Student: The target is a bacterial Trm112 family protein: MFDYKLLDILCCPETRGRLAVADDALLSLLNKAIAAGTLKNAAGEKISEPLTEALVNEAGSRAYVVRDGIPVLLSDEAVLLPLEG

The starting minibinder is: SKGLKRALKKALRILLRILKKELRKLKKIYAQGKTQQEFIKNFIKLVEEHIRKFEEKLKKDEITPTTINQATFLTEQLINTVAKLEEELKKANQ

Predicted structure:
Amino acid sequence: MFDYKLLDILCCPETRGRLAVADDALLSLLNKAIAAGTLKNAAGEKISEPLTEALVNEAGSRAYVVRDGIPVLLSDEAVLLPLEG
Amino acid sequence: SKGLKRALKKALRILLRILKKELRKLKKIYAQGKTQQEFIKNFIKLVEEHIRKFEEKLKKDEITPTTINQATFLTEQLINTVAKLEEELKKANQ
């Protein structure tokens, strides 16, 4: 489970803005795209495993996958928001 | 662009060396068991995962200026956090 205390020292790697925990609506949207086989990161790599957690930047423009409580804060692994189509 | 790739590799190797040095300090603080134990444990895991990702980029020669910016930022956050934790530990040992 992601440790919310880390939010105090982490930022969006692209915008340098603050990060927040993705709400249930955003997680549901991402998981729908994962189930459809259509969710890709900014590098074009498919994201296939369902998410229980993600982080989102203040602008709402990028989401970051969290696995085993660890976010991957790399611009090319971000999910661009809003999702296309 | 072979000159740029060589410079980016050199920069990333330097940043990884610094990251690993600071990570060892963080692990020593964690081993003392005196301050912010859950936070430190989780930050160690985060730093280790990103070191692995950066080493993977180095091995695959997939390093960009963005890679360097991101490694630099993590290095800065780690250095600053270790410094704050060392100060806290100093007070806890008095």

All structures and binding effects here are computed predictions, not measurements.

How does F39W/F73V fare? Binder F39 rests against target K5, L6 and I9, and binder F73 against target C11.

Tutor: Predicted binding is improved, and this mutant becomes the baseline for further substitutions. W39 keeps the same neighbours, and its backbone hydrogen-bonds to target D3. V73 only grazes target C11 and R16, while binder E76 gains a salt bridge to that arginine. The smaller valine may make room for this pairing, but either substitution could explain the gain.

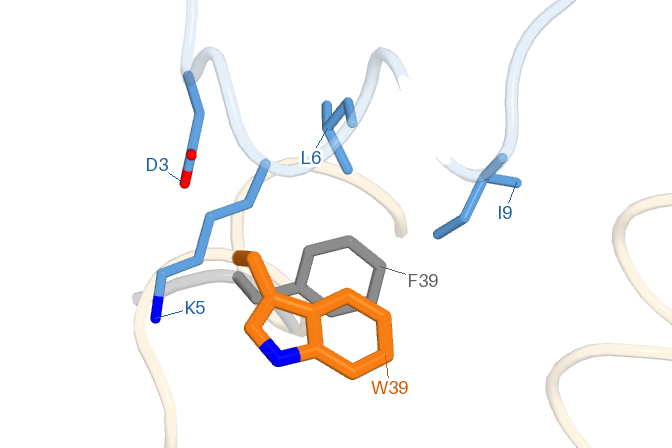
F39W beside target D3, K5, L6 and I9, with the old side chain gray, the new one orange and target residues blue. Here and below, any dashes link polar atoms that lie close in one sampled model; the description keeps to bonds found in a majority of the models.

Student: What about E38L? The glutamate just brushes target D3.

Tutor: Predicted binding is essentially unchanged, so the baseline keeps E38. Leucine makes equally faint contact, which suggests that this position is too peripheral for removing its negative charge to matter.

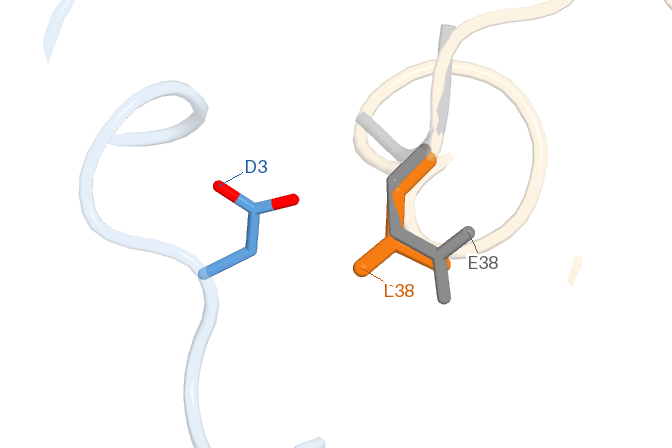
E38L near target D3.

Student: Binder E49 lies against target I70. What does E49F do?

Tutor: It ranks better and is carried forward. F49 covers both I70 and V72 on the target, and binder H50 gains contact with target L73. An aromatic ring probably suits these aliphatic side chains better than a carboxylate, which is costly to pull away from water.

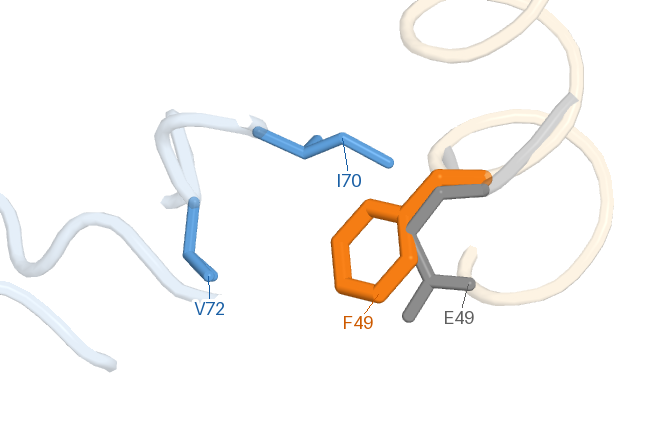
E49F with target I70 and V72.

Student: And F43I/N69M? Binder F43 touches target L6 and I9, and binder N69 hydrogen-bonds to the backbone of target P13.

Tutor: This mutant scores far below the baseline and is set aside. I43 still reaches the same residues, but M69 loses the hydrogen bond and only skims target P13 and E14. The cost could come from that missing bond, from isoleucine filling less space than the ring, or from both.

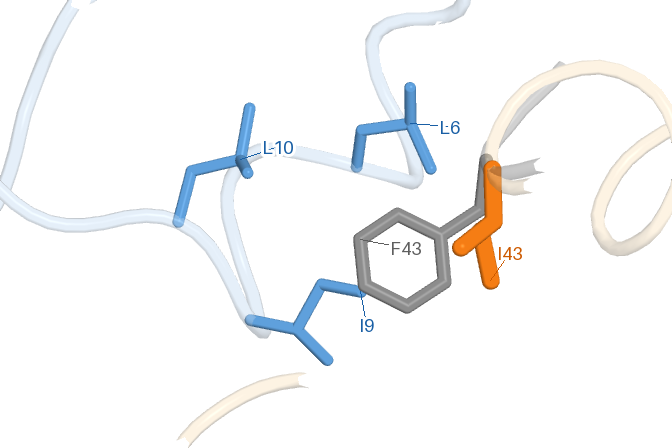
F43I with target L6, I9 and L10.

Student: How does W39F/Q70D compare? Binder W39 sits against target K5, L6 and I9. Binder Q70 touches target L74 and S75, hydrogen-bonding to the serine.

Tutor: It is predicted to bind better, and both substitutions enter the baseline. F39 keeps the same partners. D70 bonds to the backbone of target S75 as well as its side chain, and binder N69 gains a hydrogen bond to target R16. A short carboxylate is well suited to accepting hydrogen bonds at the start of a helix, which may outweigh the like charge of nearby target D76. Neither substitution is tested alone, though.

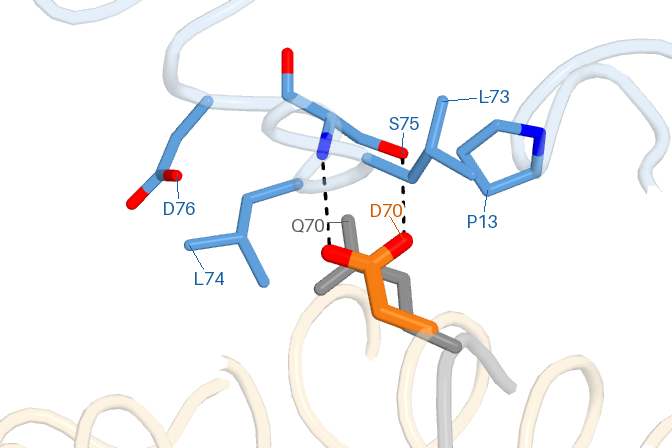
Q70D among target P13, L73, L74, S75 and D76.

Student: With binder D70 bonded to both parts of target S75, what happens with D70T?

Tutor: Predicted binding is reduced, so aspartate stays. T70 touches target P13 instead of L74 and S75. The like-charge pairing disappears, but so do the hydrogen bonds, suggesting that they are worth more than the repulsion costs.

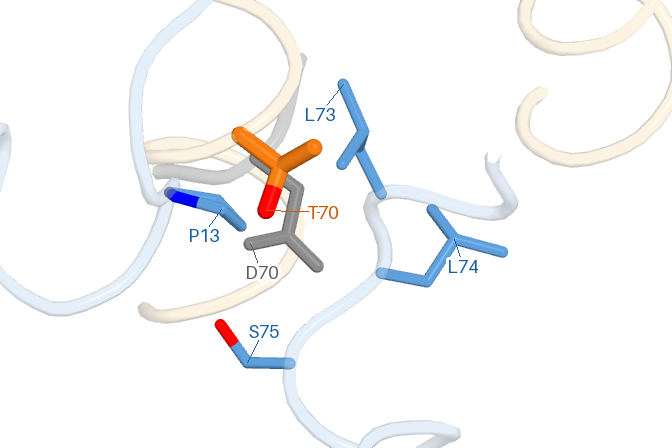
D70T with target P13, L73, L74 and S75.

Student: What of F39Y/K53R? Binder F39 meets target K5, L6 and I9, while binder K53 lies along target L74 and forms a salt bridge with target E77.

Tutor: It ranks about level with the baseline, and neither substitution is kept. Both new residues reproduce the old contacts. Arginine supplies the same positive charge, and the tyrosine hydroxyl seems to add little.

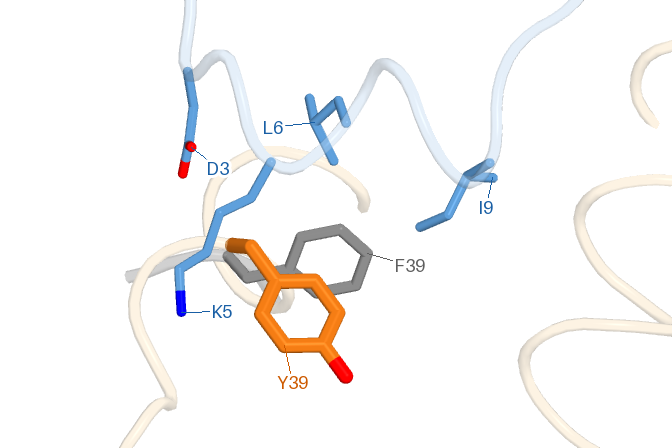
F39Y beside target D3, K5, L6 and I9.

Student: F39L/Q77T replaces that same ring, along with binder Q77, which touches target L10. How does it rank?

Tutor: About the same, so the baseline stands. L39 still meets target K5, L6 and I9, and T77 contacts target I9 in place of L10. A ring appears unnecessary at binder position 39 when another nonpolar side chain covers the patch.

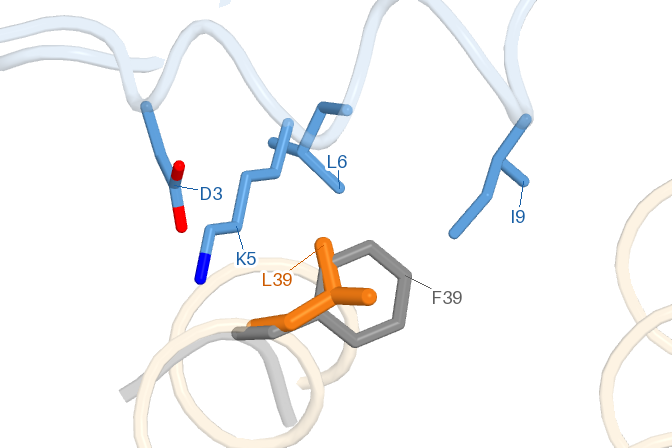
F39L beside target D3, K5, L6 and I9.

Student: And E38N, where the glutamate makes glancing contact with target D3?

Tutor: There is no appreciable change in predicted binding, and E38 remains. Asparagine hardly reaches target D3 either. Acidic, nonpolar and neutral polar residues all fare alike here, as expected at the rim of an interface.

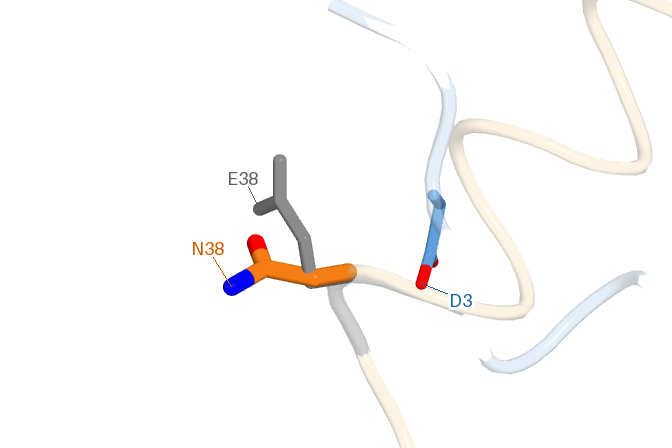
E38N near target D3.

Student: What does F39M/F43Y do? Both binder rings contact target L6 and I9, and F39 also reaches target K5.

Tutor: It scores on a par with the baseline and is not adopted. M39 and Y43 preserve those contacts. Flexible methionine can presumably mould itself to the patch, while tyrosine retains the ring at binder position 43. That fits a preference for aromatic bulk there, without proving that F43I causes the earlier drop.

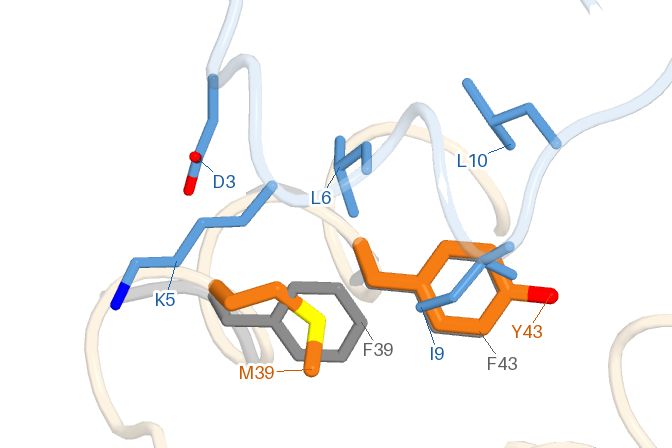
F39M/F43Y with target D3, K5, L6, I9 and L10.

Student: How about F39L/F54S? Besides changing the ring by target K5, L6 and I9, it replaces binder F54, which leans on target L74.

Tutor: Predicted binding holds steady, and the baseline stays as it is. L39 keeps the usual neighbours, whereas S54 has no lasting contact with the target. Binder H50, K53 and D70 also touch target L74, which may be why this ring is dispensable.

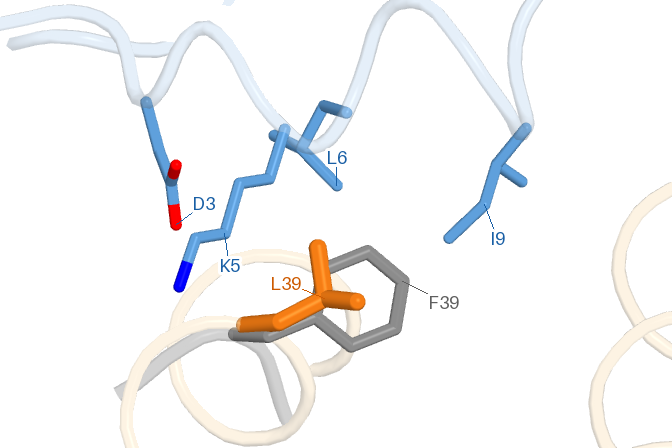
F39L with target D3, K5, L6 and I9.

Student: What happens with E38N/F39R? Binder E38 grazes target D3, next to where binder F39 covers target K5, L6 and I9.

Tutor: The mutant ranks roughly even with the baseline and is not carried forward. N38 remains marginal. R39 touches target K5 and I9, hydrogen-bonds to that lysine's backbone and forms a salt bridge with target D8, but misses target L6. Binder K57 also loses its salt bridge to target D76, and binder N69 its bond to target R16. The gains and losses may cancel.

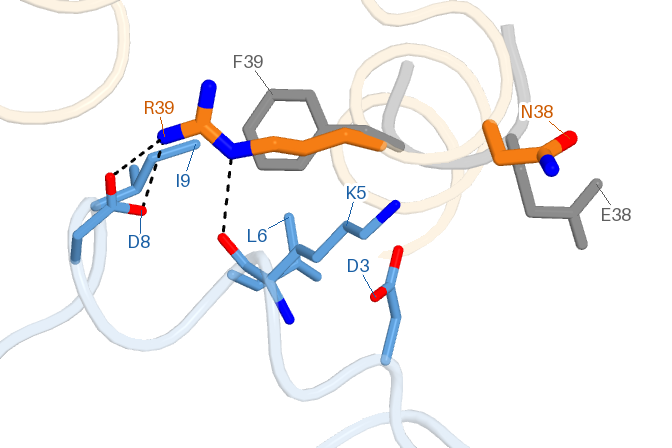
E38N/F39R with target D3, K5, L6, D8 and I9.

Student: And F39Y/H50F? Binder F39 has its contacts with target K5, L6 and I9. Binder H50 touches target L74 and hydrogen-bonds to the backbone of target L73.

Tutor: This one is predicted to bind worse and is dropped. Y39 keeps its neighbours, and F50 spreads over target V72, L73 and L74 but cannot form the hydrogen bond. Since F39Y is tolerated alongside K53R, H50F is the likelier cause. Covering a polar backbone group without giving it a partner is generally unfavorable.

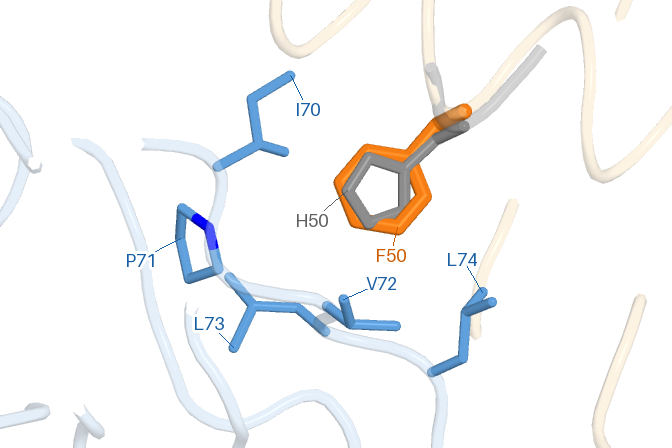
H50F along target I70, P71, V72, L73 and L74.

Student: What about E62K/Q77T? Binder E62 is in a loop with no persistent target contact, and binder Q77 meets target L10.

Tutor: Predicted binding is effectively unchanged, so neither is retained. K62 stays clear of the target, and T77 again shifts to target I9. The charge reversal probably lies too far from the interface to be felt.

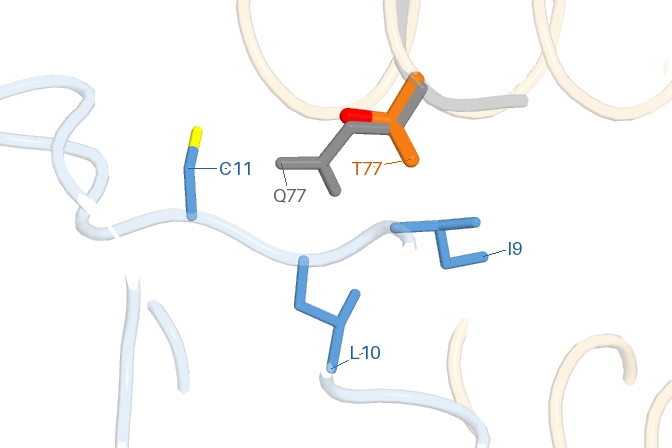
Q77T near target I9, L10 and C11.

Student: How does H50Y/K57V fare? Binder H50 bonds to the backbone of target L73, and binder K57 pairs with target D76.

Tutor: It ranks far worse, leaving the baseline in place. Y50 hydrogen-bonds to the backbone of target P71 and L73 and touches target L74, but V57 is out of contact and the salt bridge is gone. Binder L46 also loses target I70, and binder V73 loses target P13. The longer tyrosine may disturb the surrounding fit despite its bonds, although its effect cannot be separated from that of the lost charge pair.

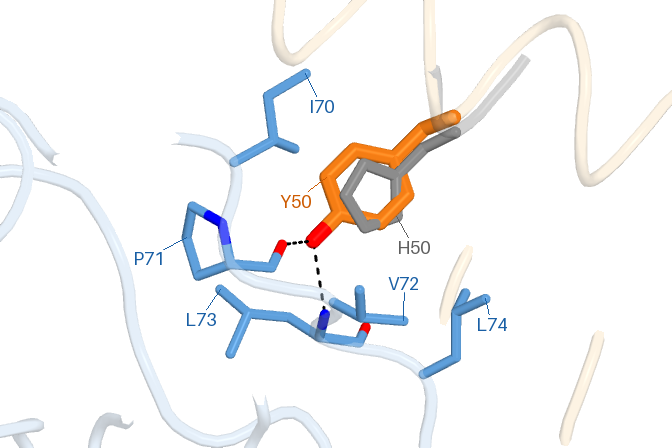
H50Y along target I70, P71, V72, L73 and L74.

Student: And Q77T/V82I? Binder Q77 contacts target L10, while binder V82 has no regular partner on the target.

Tutor: It scores about the same as the baseline, which is retained. T77 touches target I9, and I82 stays off the interface. Threonine now appears in three neutral pairings, so binder position 77 seems to accept it as readily as glutamine.

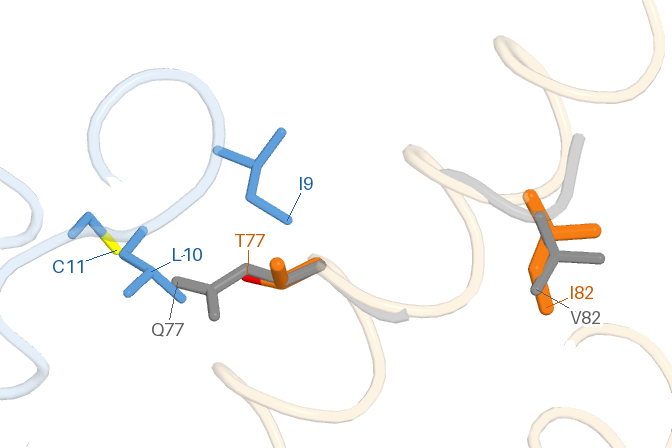
Q77T/V82I with target I9, L10 and C11.

Student: Binder N42 touches target D3 and hydrogen-bonds to it. What does N42W do?

Tutor: Predicted binding is reduced, so N42 stays. W42 reaches target L6, L10 and P71 and bonds to the backbone of target G69, but gives up target D3. Meanwhile binder F39, F43 and L46 lose contact with target K5, L6 and L10, respectively. The bulky indole seems to win its contacts at its neighbours' expense.

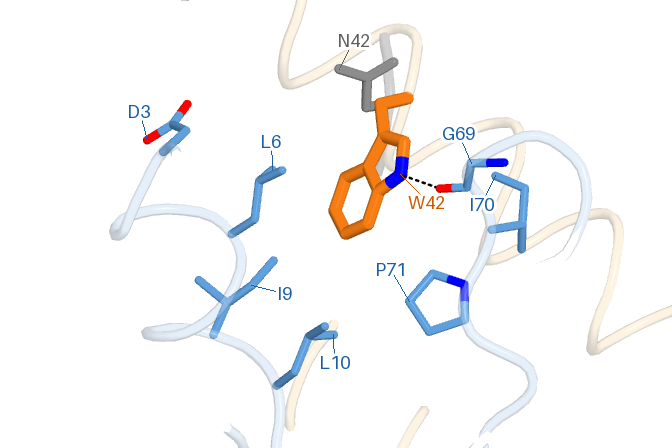
N42W among target D3, L6, I9, L10, G69, I70 and P71.

Student: What about K45M/D70Y? Binder K45 only brushes target I70, and binder D70 touches target L74 and bonds to target S75.

Tutor: The mutant is predicted to bind far worse and is not kept. M45 settles against target I70, while Y70 turns to target P13 and L73, abandoning the serine. Binder L46, F54 and V73 lose contacts too. Given the result for D70T, the lost hydrogen bonds are a likely cause, perhaps compounded by tyrosine's bulk, though K45M may contribute.

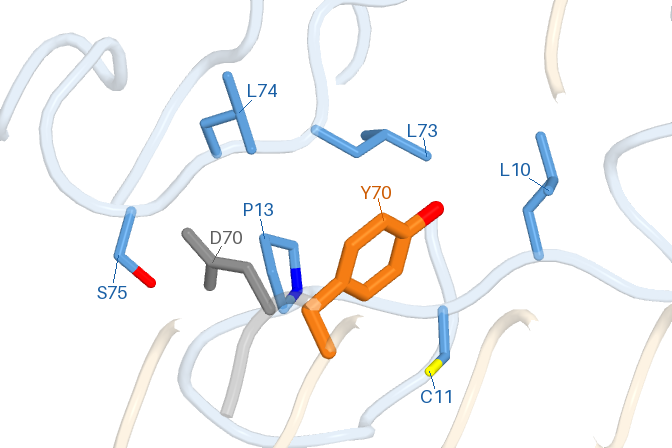
D70Y among target L10, C11, P13, L73, L74 and S75.

Student: Which design ranks best overall?

Tutor: The baseline reached with W39F/Q70D, which scores far above the start and has a confidently predicted interface. With binder position 39 back to phenylalanine, its net substitutions are E49F/Q70D/F73V.

Its sequence is: SKGLKRALKKALRILLRILKKELRKLKKIYAQGKTQQEFIKNFIKLVEFHIRKFEEKLKKDEITPTTINDATVLTEQLINTVAKLEEELKKANQ

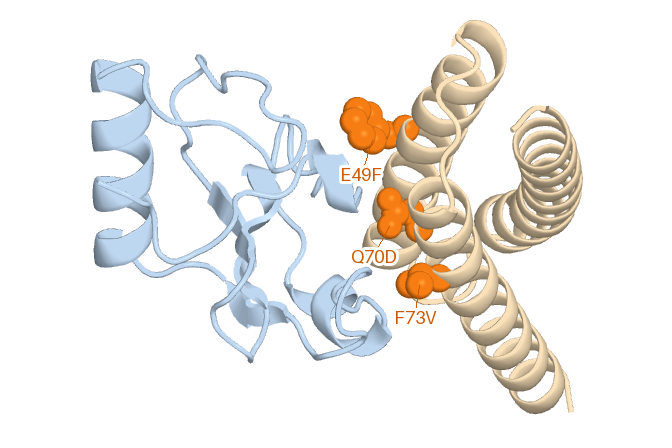
The whole final complex, with the target pale blue, the binder pale orange and side chains that differ from the start as orange spheres.

Student: So what does this target want from a binder?

Tutor: The predictions favor a nonpolar face on the binder's second helix: F43 or a similar ring against target L6 and I9, L46 against target L10, I70 and P71, and phenylalanine rather than glutamate at position 49, over target I70 and V72. Binder position 39 belongs to this face but accepts varied side chains, and positions 38, 54, 62, 77 and 82 tolerate the substitutions tried.

They also favor compact, well-placed polar residues: binder D70 bonding to target S75, binder N42 to target D3, and probably binder H50 and N69 to the target backbone at L73 and P13. Positive charges at binder positions 53 and 57 complement target E77 and D76, and a small residue at binder position 73 may help binder E76 pair with target R16.

What the predictions argue against is trading those compact polar residues for bulky or nonpolar ones. Large rings at binder positions 42, 50 and 70 all make new contacts, yet every mutant carrying one ranks worse.